Target, an acylphosphatase from Pseudomonadota: MTQKEKNETCIHATVSGKVQGVFFRESVRKKAEELQLTGWVKNLSHGDVELVACGERDSIMILTEWLWEGPPQAAVSNVNWEEIVVEDYSDFRVR

Starting design, a 90-residue minibinder: MKVELENEDYKVEILRATRLKDRVIFGLEVTAKNGKVGKMVAVLFSSGTLKMQKKAISVTLGPEAAQDPKLQELIRKAVEEYERLWRALQ

Modelled complex:
Amino acid sequence: MTQKEKNETCIHATVSGKVQGVFFRESVRKKAEELQLTGWVKNLSHGDVELVACGERDSIMILTEWLWEGPPQAAVSNVNWEEIVVEDYSDFRVR
Amino acid sequence: MKVELENEDYKVEILRATRLKDRVIFGLEVTAKNGKVGKMVAVLFSSGTLKMQKKAISVTLGPEAAQDPKLQELIRKAVEEYERLWRALQ
């Protein structure tokens, strides 16, 4: 019945740059909550931030735009993302 | 301030510009000749580098549009026109 709604989109994204140790993950969580997106965000051992976000397509596109900005102390050098099979999450969590 | 440019295959409109110290982040809308509409991001760095998120257009308008140099040039022109107008208003 509810395959992640007709407008539901999930993406997997990697954010590079000065993005760890600058409150990036918590800022993503807050932005995702504002946009009513579910999923998760985590630091990768090589310095990138990795996330999955699911929700309404327009909200996903707004998130991808904002990832280029990040929180004030971040210096984002790249955002790379791909659409993935719809996944079902109940909230957005920092991992 | 409104910037909308068009060529024979595409129309590009700048929806938003978020200015930071070292970059401007543009939210764009692209309309193809066949009527398909997609949204994408372009980022102009203070270095002059313009990065375009081609994946966003590939998902919405198809991979051919994402690789089309006519679209990429139209986006560049729209961003340049926006920046010219913004500077004139300072």

The site spans a helical stretch of the target, R57 to E69, and a neighbouring strand, S77 to E83. Target W68 and W81 offer broad aromatic surfaces among several acidic side chains. The binder meets them with a sheet and an adjoining loop. All structures and binding changes here are computed, and none has been confirmed by measurement. Substitutions are always in the binder.

## Step 1: Q53R

Q53R is predicted to bind far more weakly than the running best, currently the starting design. Binder Q53 sits in the loop and hydrogen bonds to the backbone of target V79. With arginine there is no reliable pose, so perhaps the longer, charged side chain cannot fit against that strand.

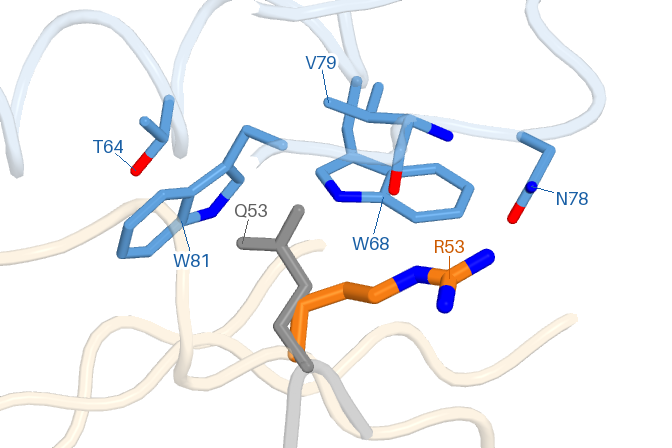
Q53R laid onto the earlier pose, with the old side chain gray, the new one orange, and target residues including W68, V79 and W81 blue. Here and below, any dashes link polar atoms that lie close in one sampled model; the discussion ignores those that don't recur across predictions.

## Step 2: Q53G and V59K

The modelled interface after Q53G and V59K is far less stable. Glycine removes the side chain that reaches target V79, while lysine replaces a loop valine that only grazes target R57 and E83. No convincing complex emerges, and the two effects cannot be separated.

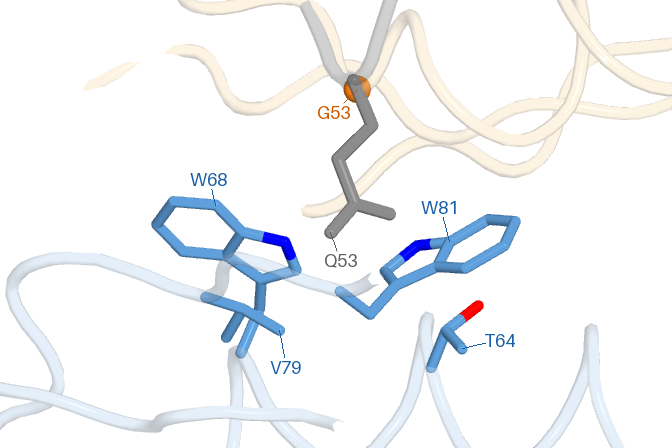
Q53G on the earlier pose, near target W68, V79 and W81.

## Step 3: R16K and V43Q

With R16K and V43Q, predicted affinity is greatly diminished. Binder R16, on strand 2, forms a salt bridge with target E65, and binder V43, on strand 4, rests against target W68. Lysine keeps the charge, but glutamine puts a polar amide at a hydrophobic contact. That may be the costlier change, though no dependable pose shows it.

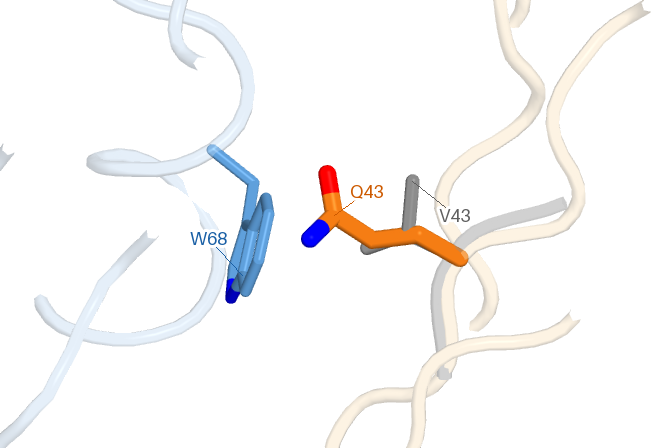
V43Q on the earlier pose, beside target W68.

## Step 4: V41Y

Against the running best, V41Y loses heavily on predicted affinity. The compact valine on strand 4 lies against target E65. The variant cannot be placed with confidence, possibly because tyrosine is too large for the space between sheet and helix.

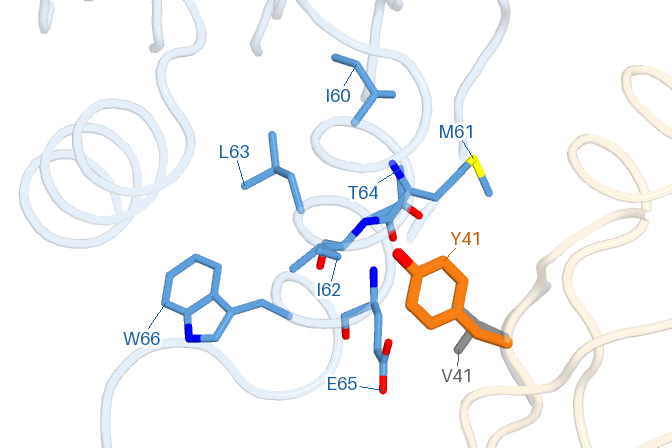
V41Y on the earlier pose, with target residues including M61, T64 and E65.

## Step 5: K51A and V59Y

When K51A and V59Y are introduced, the computed complex is much weaker. Binder K51, on strand 5, leans on target W68 and hydrogen bonds to the backbone of target S77. Alanine lacks both the reach and the donor, while tyrosine adds bulk at the loop's edge. The pose is uncertain, and either could be responsible.

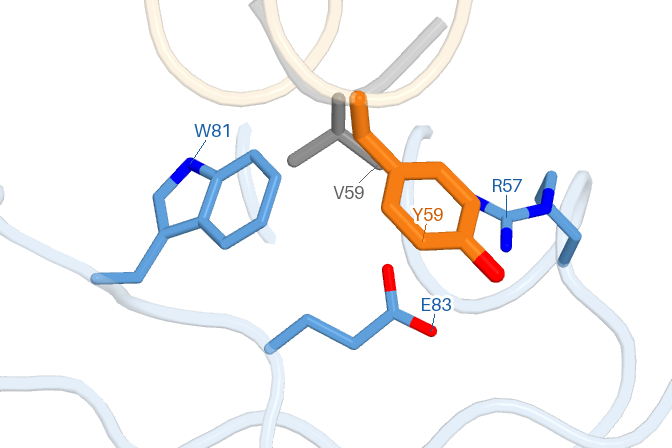
V59Y on the earlier pose, near target R57, W81 and E83.

## Step 6: A56R

A56R comes out weaker than the running best in the prediction. Like alanine, this loop arginine touches target W81. It adds a salt bridge to target E83, but also approaches the like charge of target R57. Binder Q53 loses its bond to target V79, and binder K55 leaves target W81. These costs apparently outweigh the new ion pair.

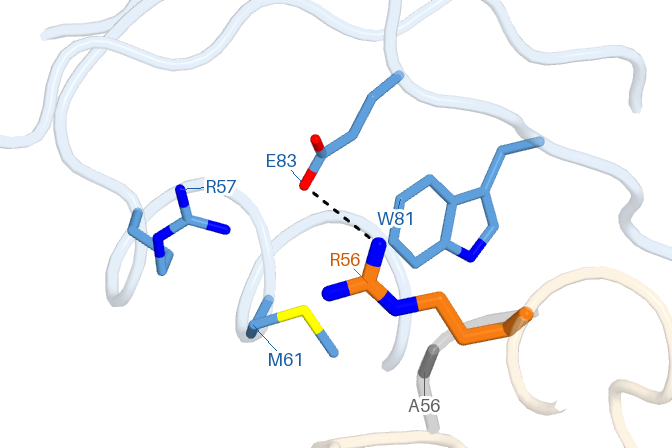
A56R among target R57, M61, W81 and E83.

## Step 7: F45Y and Q53V

After F45Y and Q53V, the interface is expected to be far less stable. Binder F45, on strand 4, contacts target W68, so tyrosine brings a hydroxyl to an aromatic patch. Valine at 53 cannot supply the side-chain hydrogen bond to target V79. No trustworthy pose is found to show which matters more.

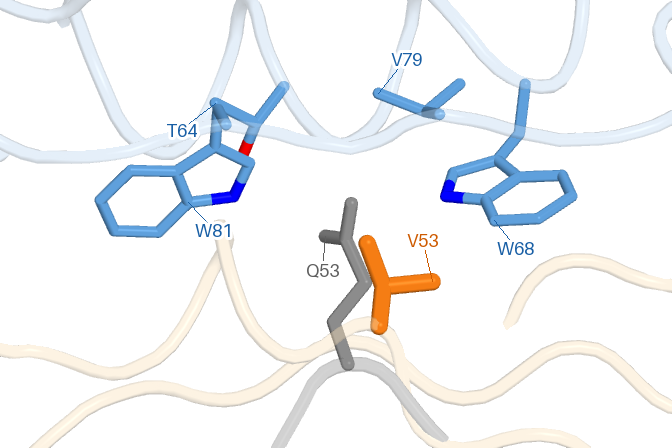
Q53V on the earlier pose, near target W68, V79 and W81.

## Step 8: T18F and R23D

T18F with R23D leaves predicted affinity sharply diminished. Binder T18, on strand 2, only brushes target E69, whereas binder R23, on strand 3, hydrogen bonds to the backbone of target W68 and V76. Aspartate is short, cannot donate those bonds, and adds negative charge near an acidic surface. It is a reasonable suspect, but the pose is unresolved and phenylalanine may contribute.

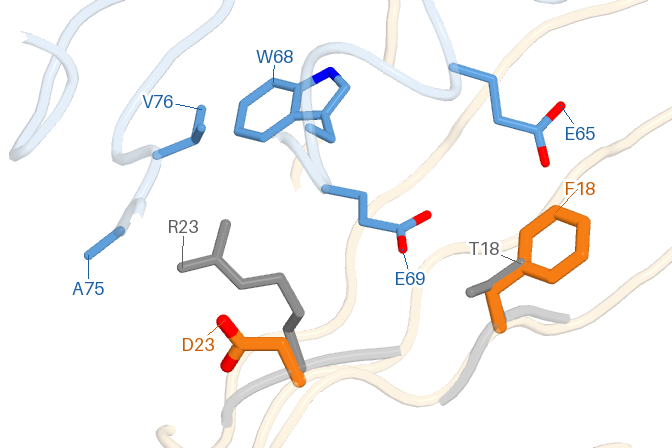
R23D and T18F on the earlier pose, near target W68, E69 and V76.

## Step 9: Q53K

Against the running best, Q53K loses by a wide margin on computed affinity. As with arginine, no credible pose remains. Lysine can donate hydrogen bonds, so a donor alone seems insufficient at the backbone of target V79. Glutamine's shape or neutrality probably matters too.

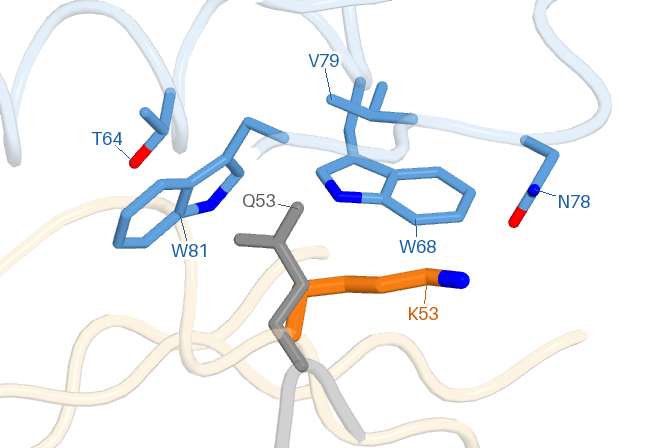
Q53K on the earlier pose, near target N78, V79 and W81.

## Step 10: V41A and K55R

When V41A and K55R go in, the predicted complex is weaker. Alanine trims the side chain that meets target E65. Arginine keeps the charge but alters the shape of binder K55, a loop residue that lies along target W81 and pairs with target E82. The variant's placement is too doubtful for contacts to explain the loss.

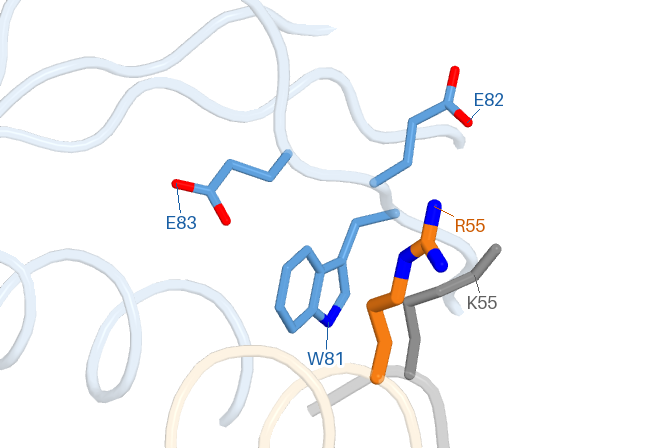
K55R beside target W81, E82 and E83.

## Step 11: K39Y and I57M

K39Y with I57M is predicted to bind far more strongly than the running best. On strand 4, binder K39 hardly reaches target D58, whereas tyrosine settles against target M61. In the loop, binder I57 has no steady contact, whereas methionine nestles among target R57, I60, M61 and W81.

Binder S58 also gains a backbone hydrogen bond to target E83, and binder R16 and I25 pack against target E65. In exchange, binder Q53 loses its bond to target V79, and binder K55 and A56 come off target W81. Covering the hydrophobic patch around target M61 likely explains the gain, though neither substitution is tested alone. Both are carried forward.

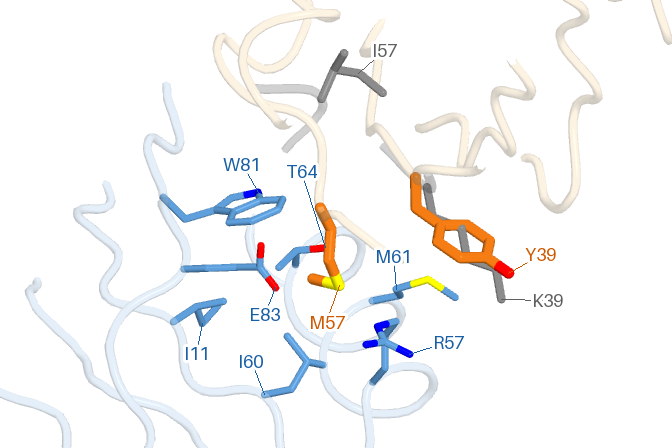
I57M and K39Y near target I60, M61 and W81, with the old binder laid onto the new pose.

## Step 12: Q53N and V59T

The modelled interface after Q53N and V59T is far less stable than in the new running best. There, binder Q53 both touches and hydrogen bonds to target W81, and binder V59 contacts target R57. The variant docks differently: asparagine skims target W68 and E69, and threonine lands on target A75, V76 and S77.

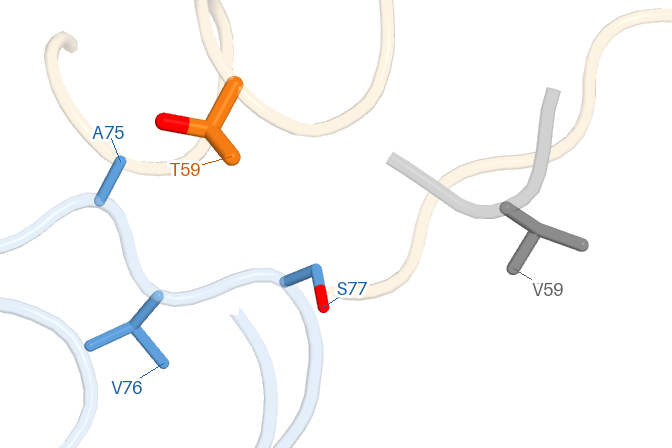
V59T near target A75, V76 and S77, with the old binder laid onto the new pose.

## Step 13: Q53N

With Q53N alone, predicted affinity is again greatly diminished. The pose changes, and residue 53 gives up target W81 for glancing contact with target W68 and E69. So V59T is not needed for the loss. Asparagine has the same amide on a chain one methylene shorter, which suggests that reach matters.

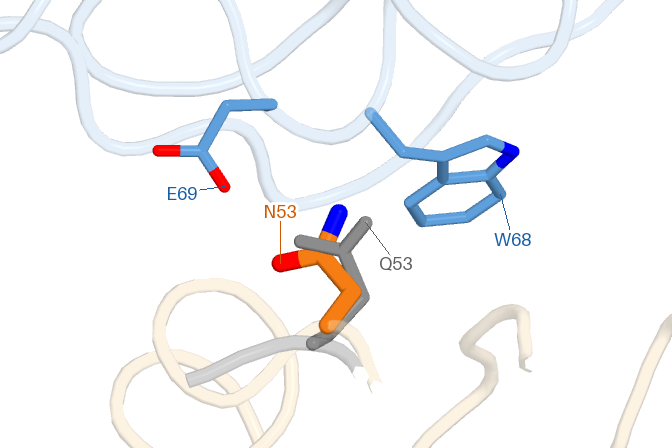
Q53N near target W68 and E69, with the old binder laid onto the new pose.

## Step 14: L20I and Y39R

Against the running best, the L20I and Y39R variant loses badly on predicted affinity. Isoleucine on strand 2 keeps leucine's contact with target E69. Arginine still touches target M61 and adds a salt bridge to target D58, but binder M57 loses target R57, I60 and M61. New contacts elsewhere, including binder A56 on target W81, seem unable to make up for that packing.

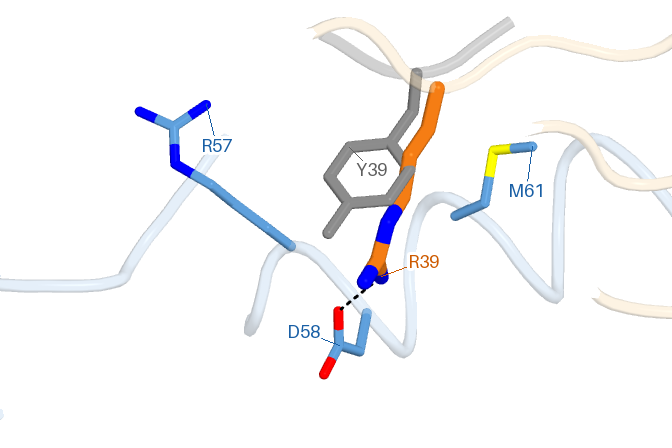
Y39R beside target R57, D58 and M61.

## Step 15: Q53G and M57L

When Q53G and M57L are introduced, the computed complex is weaker. The binder shifts, leaving glycine away from target W81 and only just touching target E69. Leucine holds none of methionine's contacts. Its branched shape may fit less well, but removing glutamine could also cause the shift.

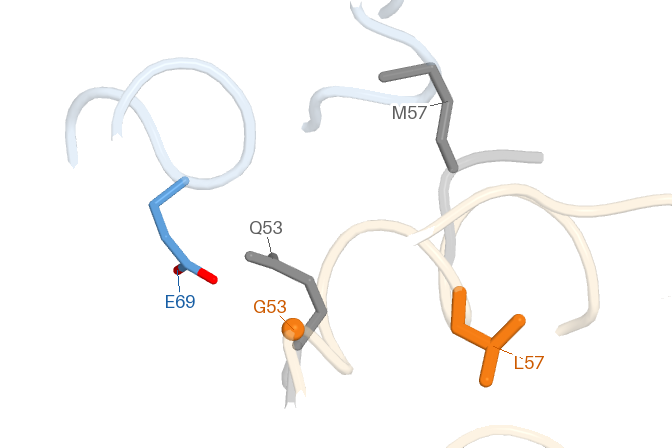
M57L and Q53G with target E69, the old binder laid onto the new pose.

## Step 16: E64D

E64D is predicted to be stronger than the running best and is carried forward. This position is on the binder's first helix, where neither glutamate nor aspartate makes lasting contact with the target. Elsewhere, binder K55 loses its salt bridge to target E82. The contacts do not explain the improvement.

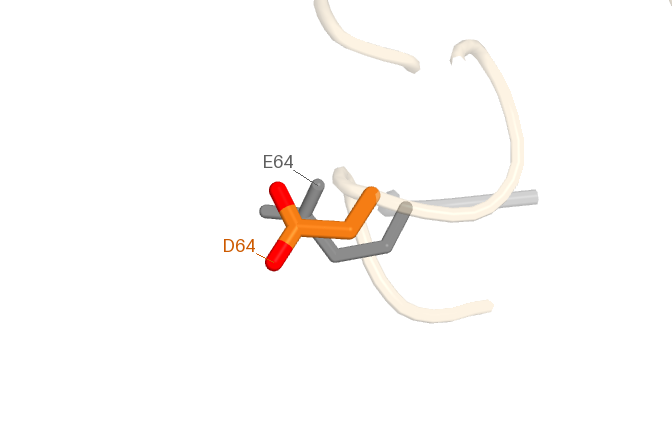
E64D, with no target residue close enough to draw.

## Step 17: Q53N

On this background, the interface after Q53N is expected to be far less stable. In the running best, glutamine hydrogen bonds to both target W81 and the backbone of target V79, and rests on the tryptophan. Asparagine instead bonds to the backbone of target W68 in an altered pose, again suggesting that it is too short.

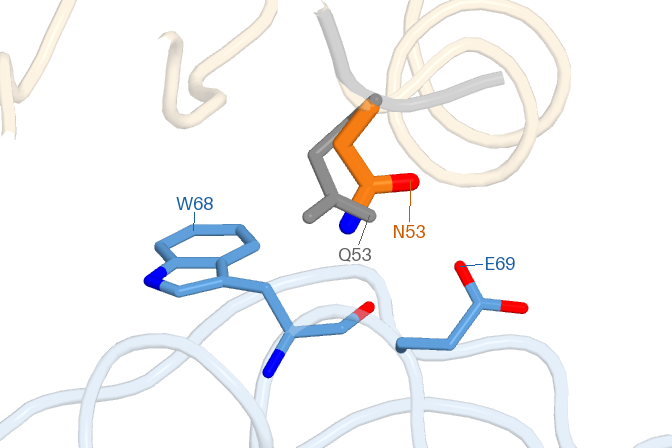
Q53N beside target W68 and E69, with the old binder laid onto the new pose.

## Step 18: Q53E

Q53E leaves predicted affinity diminished. Glutamate matches glutamine's length, keeps target W81 and also engages target W68. However, the bond to target V79 disappears, plausibly because a carboxylate cannot donate to a backbone carbonyl. Binder Y39 also loses its bond to the backbone of target M61 and its packing against target E65.

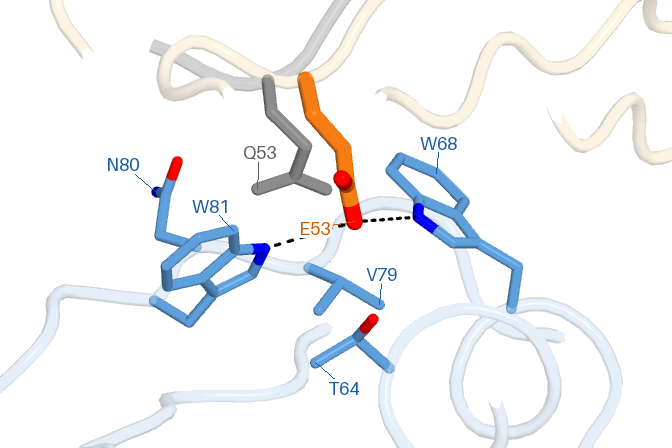
Q53E among target residues including W68, V79 and W81.

## Step 19: R16K and Q53G

Against the running best, R16K with Q53G loses heavily on computed affinity. Lysine keeps the salt bridge to target E65 but not arginine's packing, and glycine gives up target V79 and W81 entirely. Binder K55 regains its salt bridge to target E82 without rescuing the design. Earlier steps point toward position 53, though R16K is never isolated.

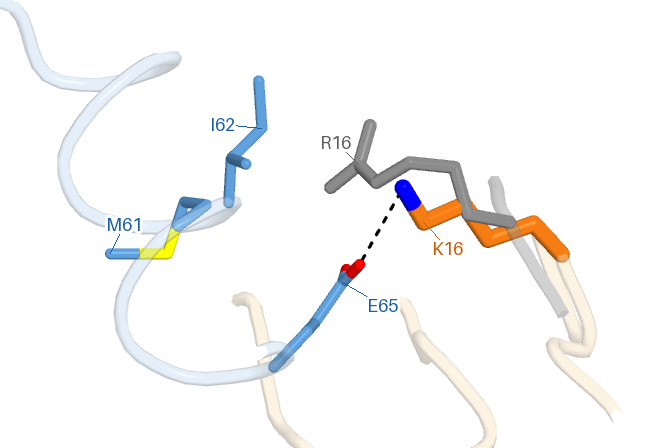
R16K near target M61, I62 and E65.

## What this target wants

The best design overall carries K39Y, I57M and E64D. Its interface is modelled with confidence, and it is predicted to bind far better than the start.

Final sequence: MKVELENEDYKVEILRATRLKDRVIFGLEVTAKNGKVGYMVAVLFSSGTLKMQKKAMSVTLGPDAAQDPKLQELIRKAVEEYERLWRALQ

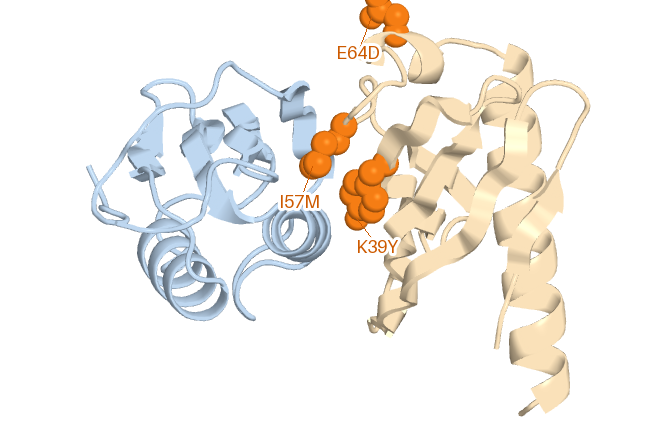
The final complex, with the target pale blue, the binder pale orange, and side chains that differ from the start as orange spheres.

The predictions favor hydrophobic cover for target W68, supplied by binder I25, V43, F45 and the stem of K51. They also favor extending that cover toward target I60, M61 and W81, with tyrosine at binder 39 and methionine at 57 together. Around this core, the long, basic binder residues R23 and K51 bond to the target's backbone, and binder R16 pairs with target E65.

At binder 53 they favor glutamine, apparently for its reach and neutral amide: every design that replaces it fares worse. Valine is the best residue tried at binder 41, and aspartate is preferred at 64 for reasons the contacts leave open.

The predictions argue against shortening or charging binder 53, placing a large aromatic at 41, and trading packing or backbone hydrogen bonds for an extra salt bridge.